User: A tyrosine on a strand of RimM, a ribosome maturation factor from Thermodesulfobacteriota, meets both a loop and a helix of my 73-residue minibinder. What makes a better design against this site?

The target is: MDQSRKIPIGKVARAHGIKGEVKVLPYPLLNFEVITRIPRFYRRLGREDYEILEVEKFRPAPGEGYLFKFKGIDDRDAAEKLHDIELFVNLEDLPPKEENEFYVFELIGLKVILPDGKELGEVVGLMPVGPYELLEVRVEPRKTIYLPMVEDIISEIDLKKGVIYATPPPDLLESQL

The starting binder is: MEKYYAAKVRVPKLDEFLKMAGKVKAENEGYSPEEAERIAEENLEIYLNNSSLAAKLIKDVIEIHKKKYPELR

Predicted starting complex, target first:
């Protein structure tokens, strides 16, 4: 994973008040713990061209989202210029993960390998089941199957090799193929 | 999926997953959250001991989500 990579995390909805605050709406399913621990965001100006937005303070917004005060954005006119921008974060600014946690972006593109060494497919997404997930695996150009992302099926996730080793039950696998 | 990229996910044990899947199915059938949790708990041993029934439960949950989000395939 390129450590300079920026990933999108949400959008500025609108200016709030007269002292430079803006309402930030994180993208769905984003843990709000993540966004409250990020010291700086970026707005994209071009392919590899970003403007930094350093966080001074934040607080929960009424309804949904968060109110952020960025360094140097001190009045409503300046805050209004941020309307509708997409906010990005650097990978290095993401909070530490627990041992059995992964960011979604780390899983996209991994190859799923069966016990006999055969490649089943490539992870293209996740489907939520309450607080848990199914891996969405593309097995053919127009065919996707779903595997529970659980310890009993997922033997190992090797991010360096770009591989997930999985032992799905035959009933589950064959019924989707 | 770009909007979901910074979300954190976990790899639970199968029993935790199956209990939640059972709850999702029961709620979709109209049970209250409390009743759905009780039903899921009562059925957990059956799913843990019968892989065909567990696979069917998972398939039912996939179909429930596909109805809610028809662009997911």
């Amino acid at each position: 994973m390129d450590q300079s990579r920026k990933i999108p995390i949400g959008k500025v909805a609108r200016a709030h008040g007269i002292k430079g605050e803006v309402k930030v709406l994180p993208y769905p399913l984003l843990n709000f713990e993540v966004i409250t621990r990020i010291p700086r965001f970026y707005r994209r100006l071009g392919r590899e061209d970003y403007e930094i937005l350093e966080v001074e303070k934040f607080r929960p917004a009424p309804g949904e989202g968060y109110l952020f005060k960025f360094k140097g954005i001190d009045d409503r006119d300046a805050a209004e210029k941020l309307h509708d921008i997409e906010l990005f974060v650097n990978l290095e600014d993401l909070p530490p993960k627990e041992e059995n946690e992964f960011y979604v972006f780390e899983l996209i593109g991994l190859k799923v390998i069966l016990p006999d060494g055969k490649e089943l497919g490539e992870v293209v997404g996740l489907m939520p089941v309450g607080p848990y997930e199914l891996l969405e695996v593309r097995v053919e150009p127009r065919k996707t199957i779903y595997l529970p992302m659980v310890e009993d099926i997922i033997s190992e996730i090797d991010l360096k090799k770009g591989v997930i080793y999985a032992t799905p039950p035959p009933d589950l696998l064959e019924s989707q193929l | 999926m770009e909007k979901y990229y910074a979300a954190k996910v976990r790899v639970p044990k199968l029993d935790e997953f199956l209990k939640m899947a059972g709850k999702v199915k029961a709620e979709n059938e109209g049970y209250s959250p409390e009743e759905a949790e009780r039903i899921a708990e009562e059925n957990l041993e059956i799913y843990l001991n019968n892989s065909s029934l567990a696979a069917k439960l998972i398939k039912d949950v996939i179909e429930i989500h596909k109805k809610k989000y028809p662009e997911l395939r």

Advisor: That residue is the target's Tyr132. All structures and binding effects here are computed from modelled interfaces, not measured. Throughout, mutated positions belong to the binder, and the residues they touch belong to the target.

User: Lys3 rests on target Tyr27, while Lys13 only grazes Val150, Glu151 and Asp152. Predict the direction in which Lys3Arg with Lys13His shifts affinity.

Advisor: Neither direction; predicted affinity is about the same, so the start remains the incumbent, the best design so far. Arg3 moves to Pro28 and His13 hydrogen-bonds to Glu151, but binder Tyr5 loses a backbone hydrogen bond to Val104. The gains and losses may cancel.

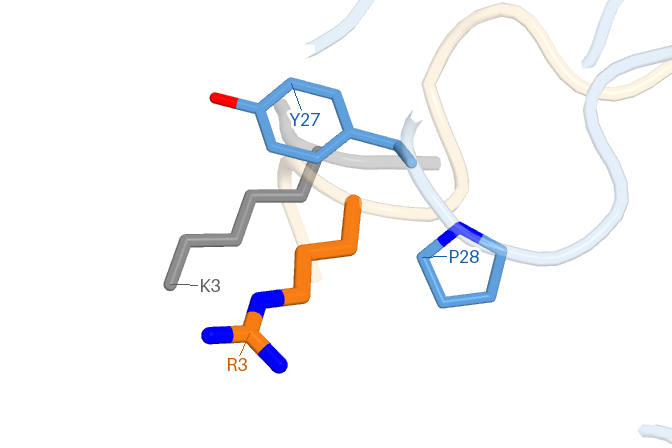
Lys3Arg near target Tyr27 and Pro28, with the old side chain gray, the new one orange and target residues blue. Here and below, any dashes link polar atoms that lie close in one sampled model; the discussion ignores those that don't recur across predictions.

User: Phe17, in helix 1, lies against target Val129, Tyr132, Leu134, Pro148 and Val150. Does Phe17Ile raise, lower or preserve predicted binding?

Advisor: It lowers predicted binding sharply. The variant cannot be placed with confidence, so its contacts are unknown. Isoleucine is also hydrophobic, but plausibly cannot span this pocket as the ring does.

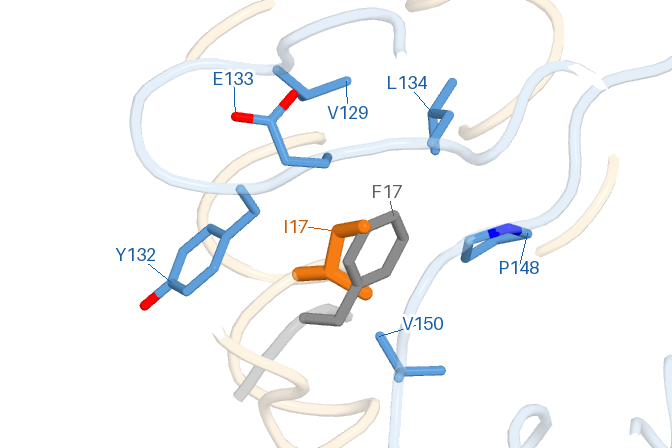
Phe17Ile among target Val129, Tyr132, Leu134, Pro148 and Val150.

User: Tyr5, in the N-terminal loop, touches target Phe105 and makes backbone hydrogen bonds with Val104 and Phe105. Before I order Tyr5Leu, is it expected to hurt binding?

Advisor: No, it is predicted to help, and this becomes the incumbent. Leu5 keeps those contacts and adds Ile7, while binder Ala6 reaches Leu30. Leucine probably fits this nonpolar patch better than the bulkier, more polar tyrosine.

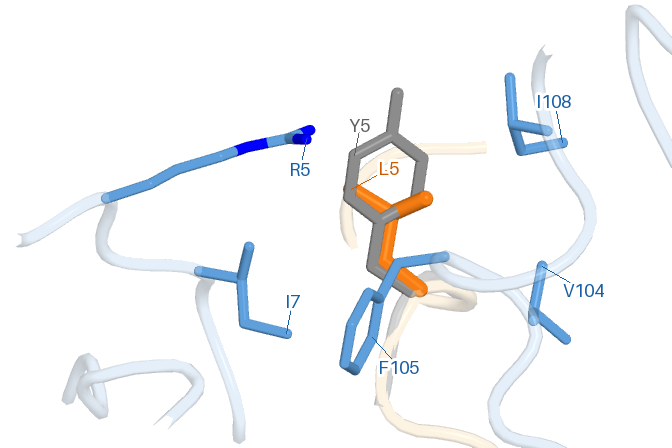
Tyr5Leu beside target Ile7, Val104 and Phe105.

User: Lys13 skims the target, Phe17 occupies its pocket, and Met20 covers target Val129 through Tyr132. Which way do Lys13Arg, Phe17Met and Met20Leu together shift predicted affinity?

Advisor: Downward; modelled affinity drops steeply. Arg13 stays marginal, Met17 trades Val129 for Glu133, and Leu20 keeps only Pro131 and Tyr132. Binder Ile58 also loses its packing. Removing the ring is a likely contributor, though this trial does not isolate it.

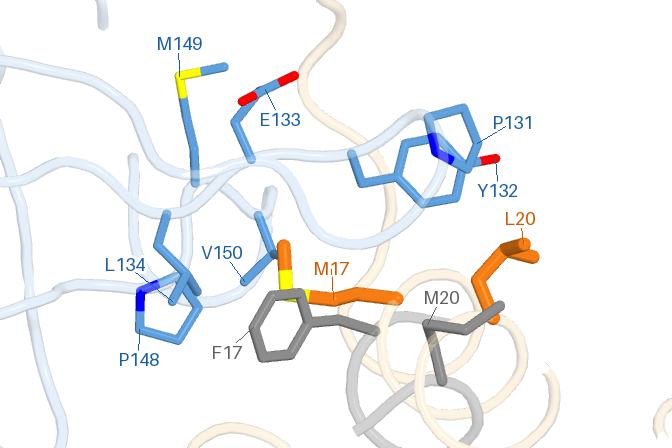
Phe17Met and Met20Leu with target Pro131, Tyr132, Leu134 and Val150.

User: Lys59, in helix 3, leans on target Ser175 and hydrogen-bonds to its backbone. Indicate whether Lys59Gly raises, lowers or preserves modelled binding.

Advisor: It roughly preserves modelled binding, and the incumbent stays. Gly59 has no lasting contact with the target, which suggests that the lysine's hydrogen bond contributes little.

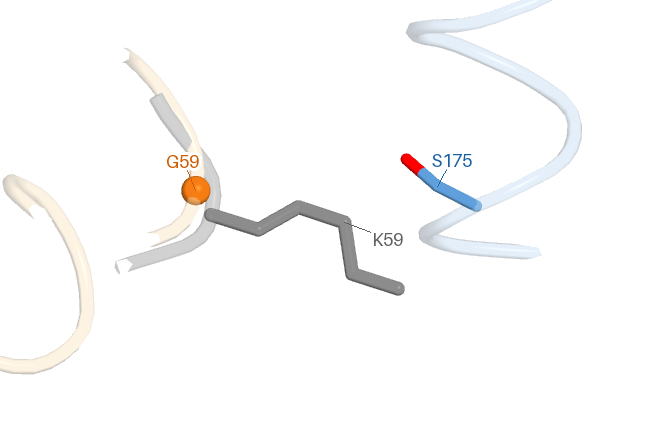
Lys59Gly beside target Ser175.

User: Lys3 touches target Tyr27, and Leu5 sits against Ile7 and Phe105. Before Lys3Leu with Leu5Arg goes on the order sheet, does the pair hurt predicted binding?

Advisor: Yes, predicted binding suffers badly. Leu3 still touches Tyr27. Arg5 contacts Val104 and forms a salt bridge with Glu133, but abandons Ile7, Phe105 and the backbone hydrogen bonds. A charge pair seems a poor substitute for that anchoring.

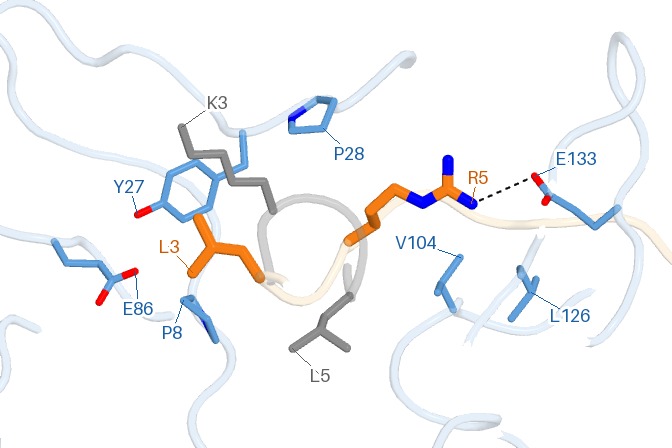
Leu5Arg and Lys3Leu with target Tyr27, Val104 and Glu133.

User: In helix 3, Ala55 touches target Leu172, and Ile58 touches Pro148 and Leu172. Predict how Ala55Gly with Ile58Asn shifts affinity.

Advisor: Downward; affinity is expected to fall a long way. Gly55 makes no steady contact, and Asn58 merely brushes the surface. Both mutations remove nonpolar packing, and both residues are poor helix formers, so either could be responsible.

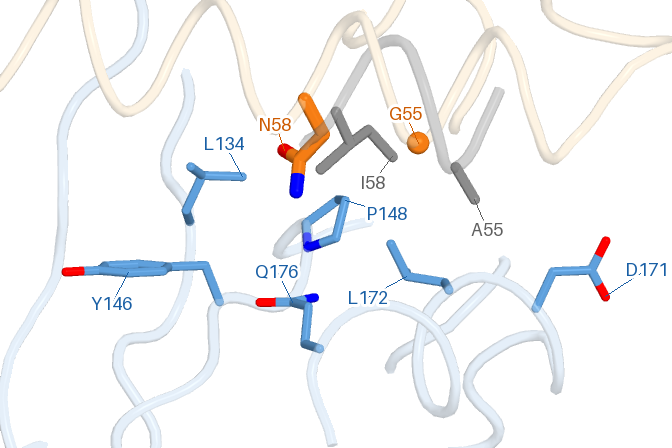
Ile58Asn and Ala55Gly facing target Pro148, Asp171 and Leu172.

User: Arg10, in the loop, forms a salt bridge with target Glu101. Does Arg10Met raise, lower or preserve computed binding?

Advisor: Computed binding is preserved, and the mutation is not kept. Met10 turns to Tyr132, and binder Val11 gains contact with Phe102. Either the salt bridge matters little or the new packing offsets its loss.

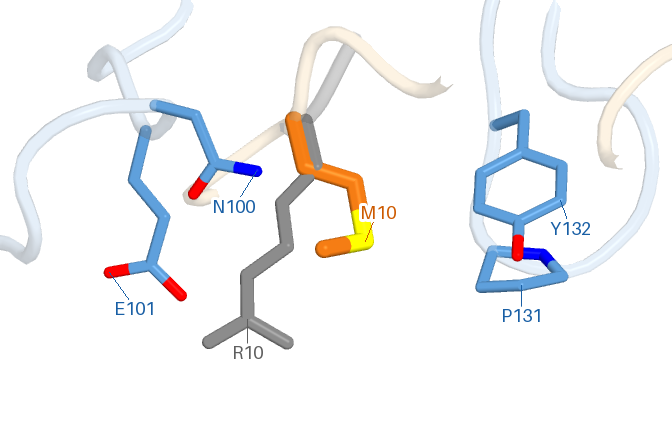
Arg10Met with target Glu101 and Tyr132.

User: Phe17 reaches across the pocket from target Val129 to Val150. Before I order Phe17Gly, is it expected to hurt binding?

Advisor: Yes, the predicted loss is large. Gly17 hardly reaches Tyr132 and Val150, and binder Glu16 and Met20 lose contacts too. Glycine probably leaves a cavity and may loosen helix 1.

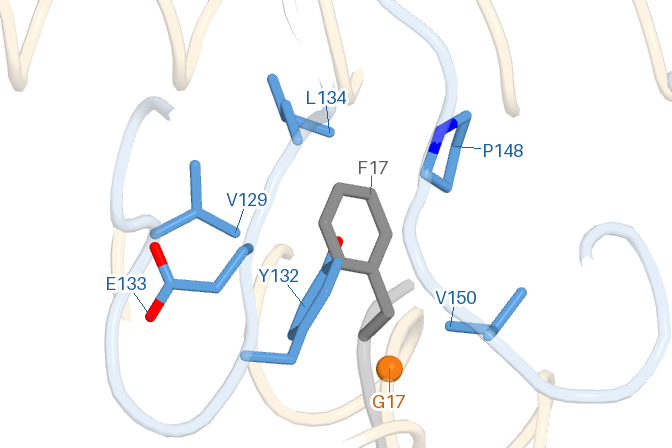
Phe17Gly amid target Val129, Tyr132, Leu134 and Val150.

User: Glu2 touches target Pro8, Phe17 sits in its pocket, and His65 in helix 3 meets Met127 and Pro128. Predict the direction for Glu2His, Phe17Val and His65Val together.

Advisor: Downward; predicted affinity drops greatly. His2 keeps Pro8 and adds a hydrogen bond to Glu86, while Val65 shifts to Val129. Val17 retains only Tyr132 and Val150. An underfilled pocket would fit the other results at position 17, although the accompanying mutations may share the blame.

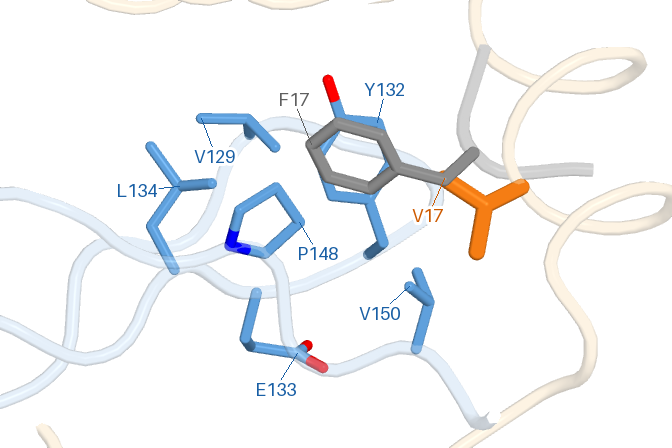
Phe17Val with target Tyr132, Leu134, Pro148 and Val150.

User: Lys8, in the loop, lies on target Glu101 and Tyr103, forming a salt bridge with the former, and Lys59 touches Ser175. Does Lys8Val with Lys59Leu raise, lower or preserve predicted binding?

Advisor: The pair raises predicted binding, and both join the incumbent. Val8 keeps its neighbors without the salt bridge, and Leu59 settles against Leu172 and Gln176. Valine may favor an extended backbone, while leucine offers the target helix a nonpolar partner. Neither is tested alone.

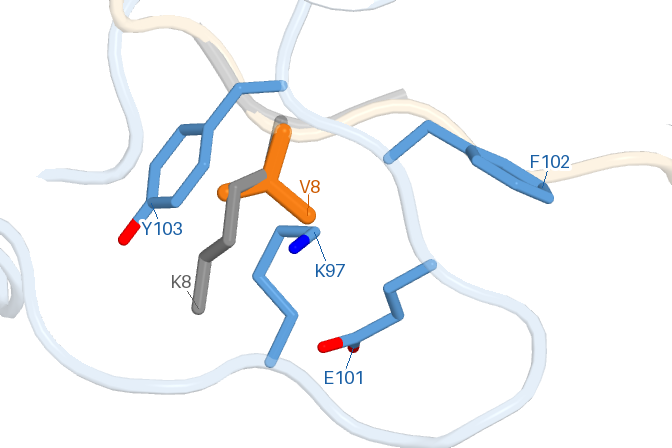
Lys8Val beside target Glu101 and Tyr103.

User: Glu2 rests on target Pro8, and Leu5 contacts Ile7, Val104 and Phe105. Before I order Glu2Phe with Leu5Val, does modelled binding suffer?

Advisor: Yes, modelled binding suffers severely. Phe2 leaves Pro8 and scarcely meets Val124. Val5 touches Ile7, Pro8 and Phe105 but loses the backbone hydrogen bond to Val104. Contacts shift along the loop, so the pair may disturb how this whole segment lies.

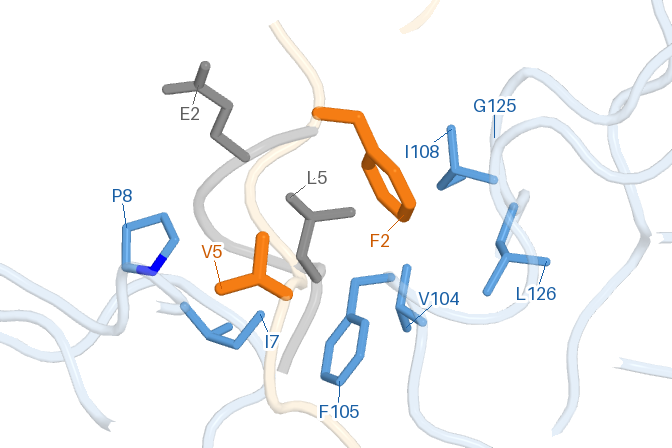
Leu5Val and Glu2Phe with target Ile7, Pro8, Val104 and Phe105.

User: Pro12, just before helix 1, touches target Tyr132 and Val150 and makes a backbone hydrogen bond with Glu151. Ala55 meets Asp171 and Leu172, and His65 meets Met127 and Val129. Predict how Pro12Tyr, Ala55Ile and His65Met together shift affinity.

Advisor: Upward; predicted affinity rises, and all three enter the incumbent. Tyr12 keeps Tyr132 and Glu151 and adds a backbone hydrogen bond with Met149, plausibly through the amide hydrogen that proline lacks. The larger Ile55 extends to Pro169, and Met65 keeps the histidine's partners. Better backbone pairing and fuller packing may both help, but the credit cannot be divided.

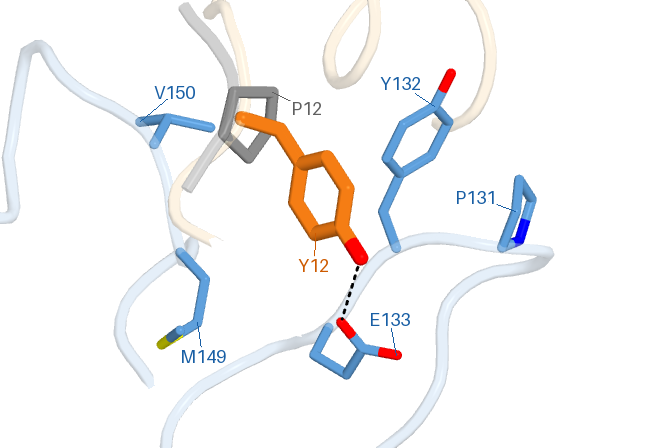
Pro12Tyr near target Tyr132, Met149 and Val150.

User: Met20 covers target Val129 through Tyr132, and Leu59 touches Leu172, Ser175 and Gln176. Does Met20Phe with Leu59Lys raise, lower or preserve expected binding?

Advisor: Expected binding is preserved, so the incumbent stands. Phe20 covers the same stretch, and Lys59 still reaches Leu172 and Ser175. Both positions look tolerant, unless opposing effects cancel.

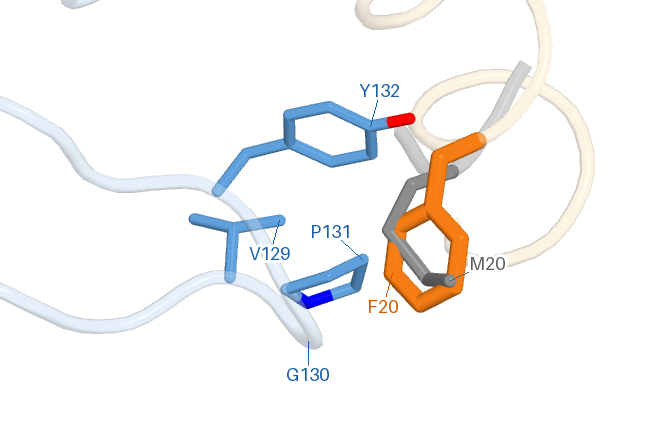
Met20Phe against target Val129, Gly130, Pro131 and Tyr132.

User: Val9, in the loop, pairs its backbone with target Phe102 and nestles against that residue, Leu126 and Glu133. Before I order Val9Tyr, is it predicted to hurt binding?

Advisor: Yes, predicted binding suffers. Tyr9 keeps the backbone bond and, although it leaves Glu133, adds Tyr103, Val104, Leu107 and Met149. These contacts do not explain the loss; perhaps the ring crowds a space suited to valine.

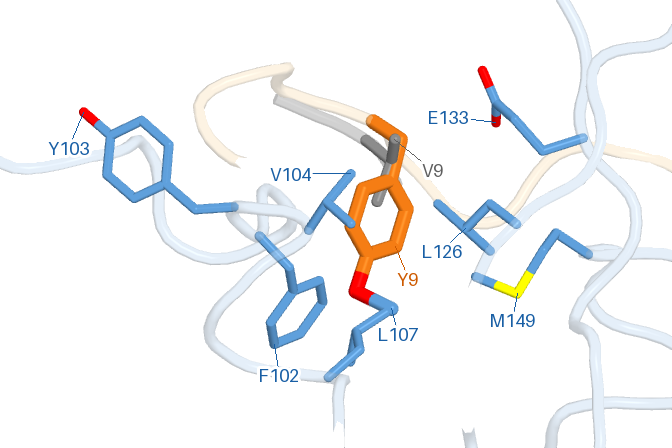
Val9Tyr among target Phe102, Val104, Leu107, Leu126 and Met149.

User: Val9 touches target Phe102, Leu126 and Glu133, Ile55 touches Pro169, Asp171 and Leu172, and Ile58 touches Pro148. Predict the direction for Val9Asn, Ile55Val and Ile58Phe combined.

Advisor: Downward; computed affinity drops. Val55 and Phe58 keep the same partners. Asn9 retains the backbone bond but packs against Leu126 alone. A polar side chain in this largely nonpolar spot is a plausible cause, though not an isolated one.

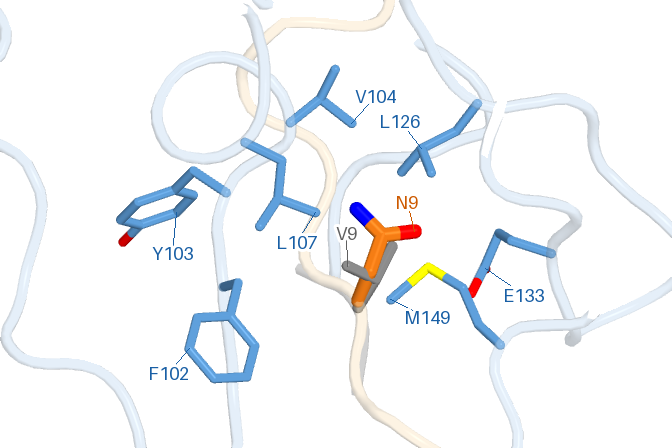
Val9Asn with target Phe102, Leu126 and Glu133.

User: Met20 lies along target Val129, Gly130, Pro131 and Tyr132. Indicate whether Met20Gln raises, lowers or preserves predicted binding.

Advisor: It preserves predicted binding, and the incumbent is unchanged. Gln20 touches the same residues, suggesting that covering this turn matters more than being hydrophobic.

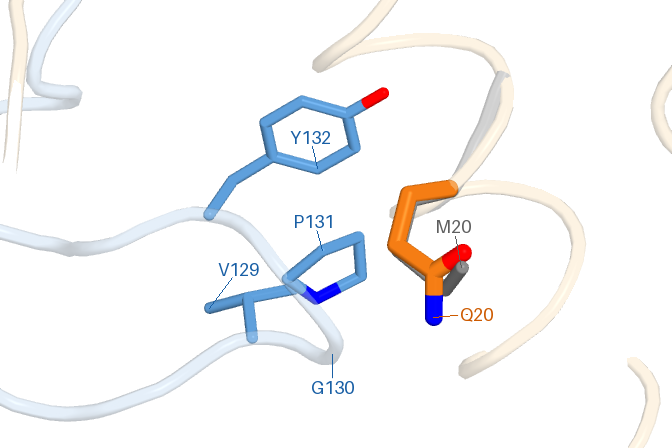
Met20Gln alongside target Val129, Gly130, Pro131 and Tyr132.

User: Which design comes out best overall?

Advisor: The one carrying Tyr5Leu, Lys8Val, Pro12Tyr, Ala55Ile, Lys59Leu and His65Met. It is predicted to bind far better than the start, and its interface is modelled with confidence.

Its sequence is: MEKYLAAVVRVYKLDEFLKMAGKVKAENEGYSPEEAERIAEENLEIYLNNSSLAIKLILDVIEIMKKKYPELR

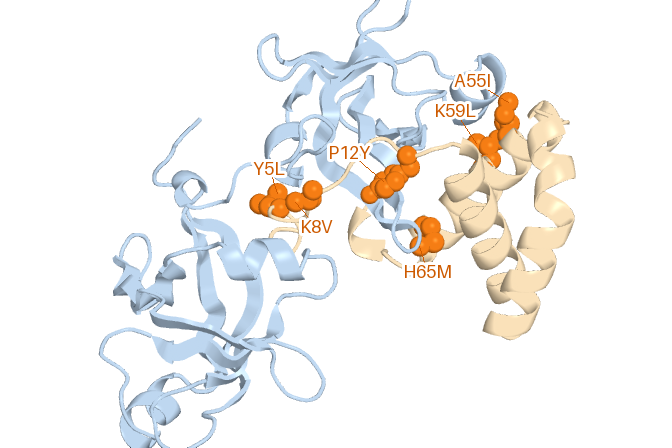
The final complex, with the target pale blue, the binder pale orange and side chains that differ from the start as orange spheres.

User: What does this target want from a binder?

Advisor: The predictions favor phenylalanine at binder position 17, in the pocket lined by target Val129, Tyr132, Leu134, Pro148 and Val150. They also favor a loop whose backbone pairs with target Phe102, Val104, Phe105, Met149 and Glu151, with leucine at binder position 5 and a compact valine at 9. Helix 3 does best with a nonpolar face, setting binder Ile55 and Ile58 against target Pro169, Leu172 and Pro148. Support for binder Val8, Tyr12, Ile55, Ile58, Leu59 and Met65 comes only from combined mutations, while positions 10, 20 and 59 appear to accept varied side chains.

The predictions argue against replacing binder Phe17 with anything smaller or putting tyrosine at 9. Less certainly, they disfavor arginine or valine at 5, asparagine at 9, and stripping the nonpolar side chains from 55 and 58. Snug packing and backbone hydrogen bonds seem to count for more here than salt bridges.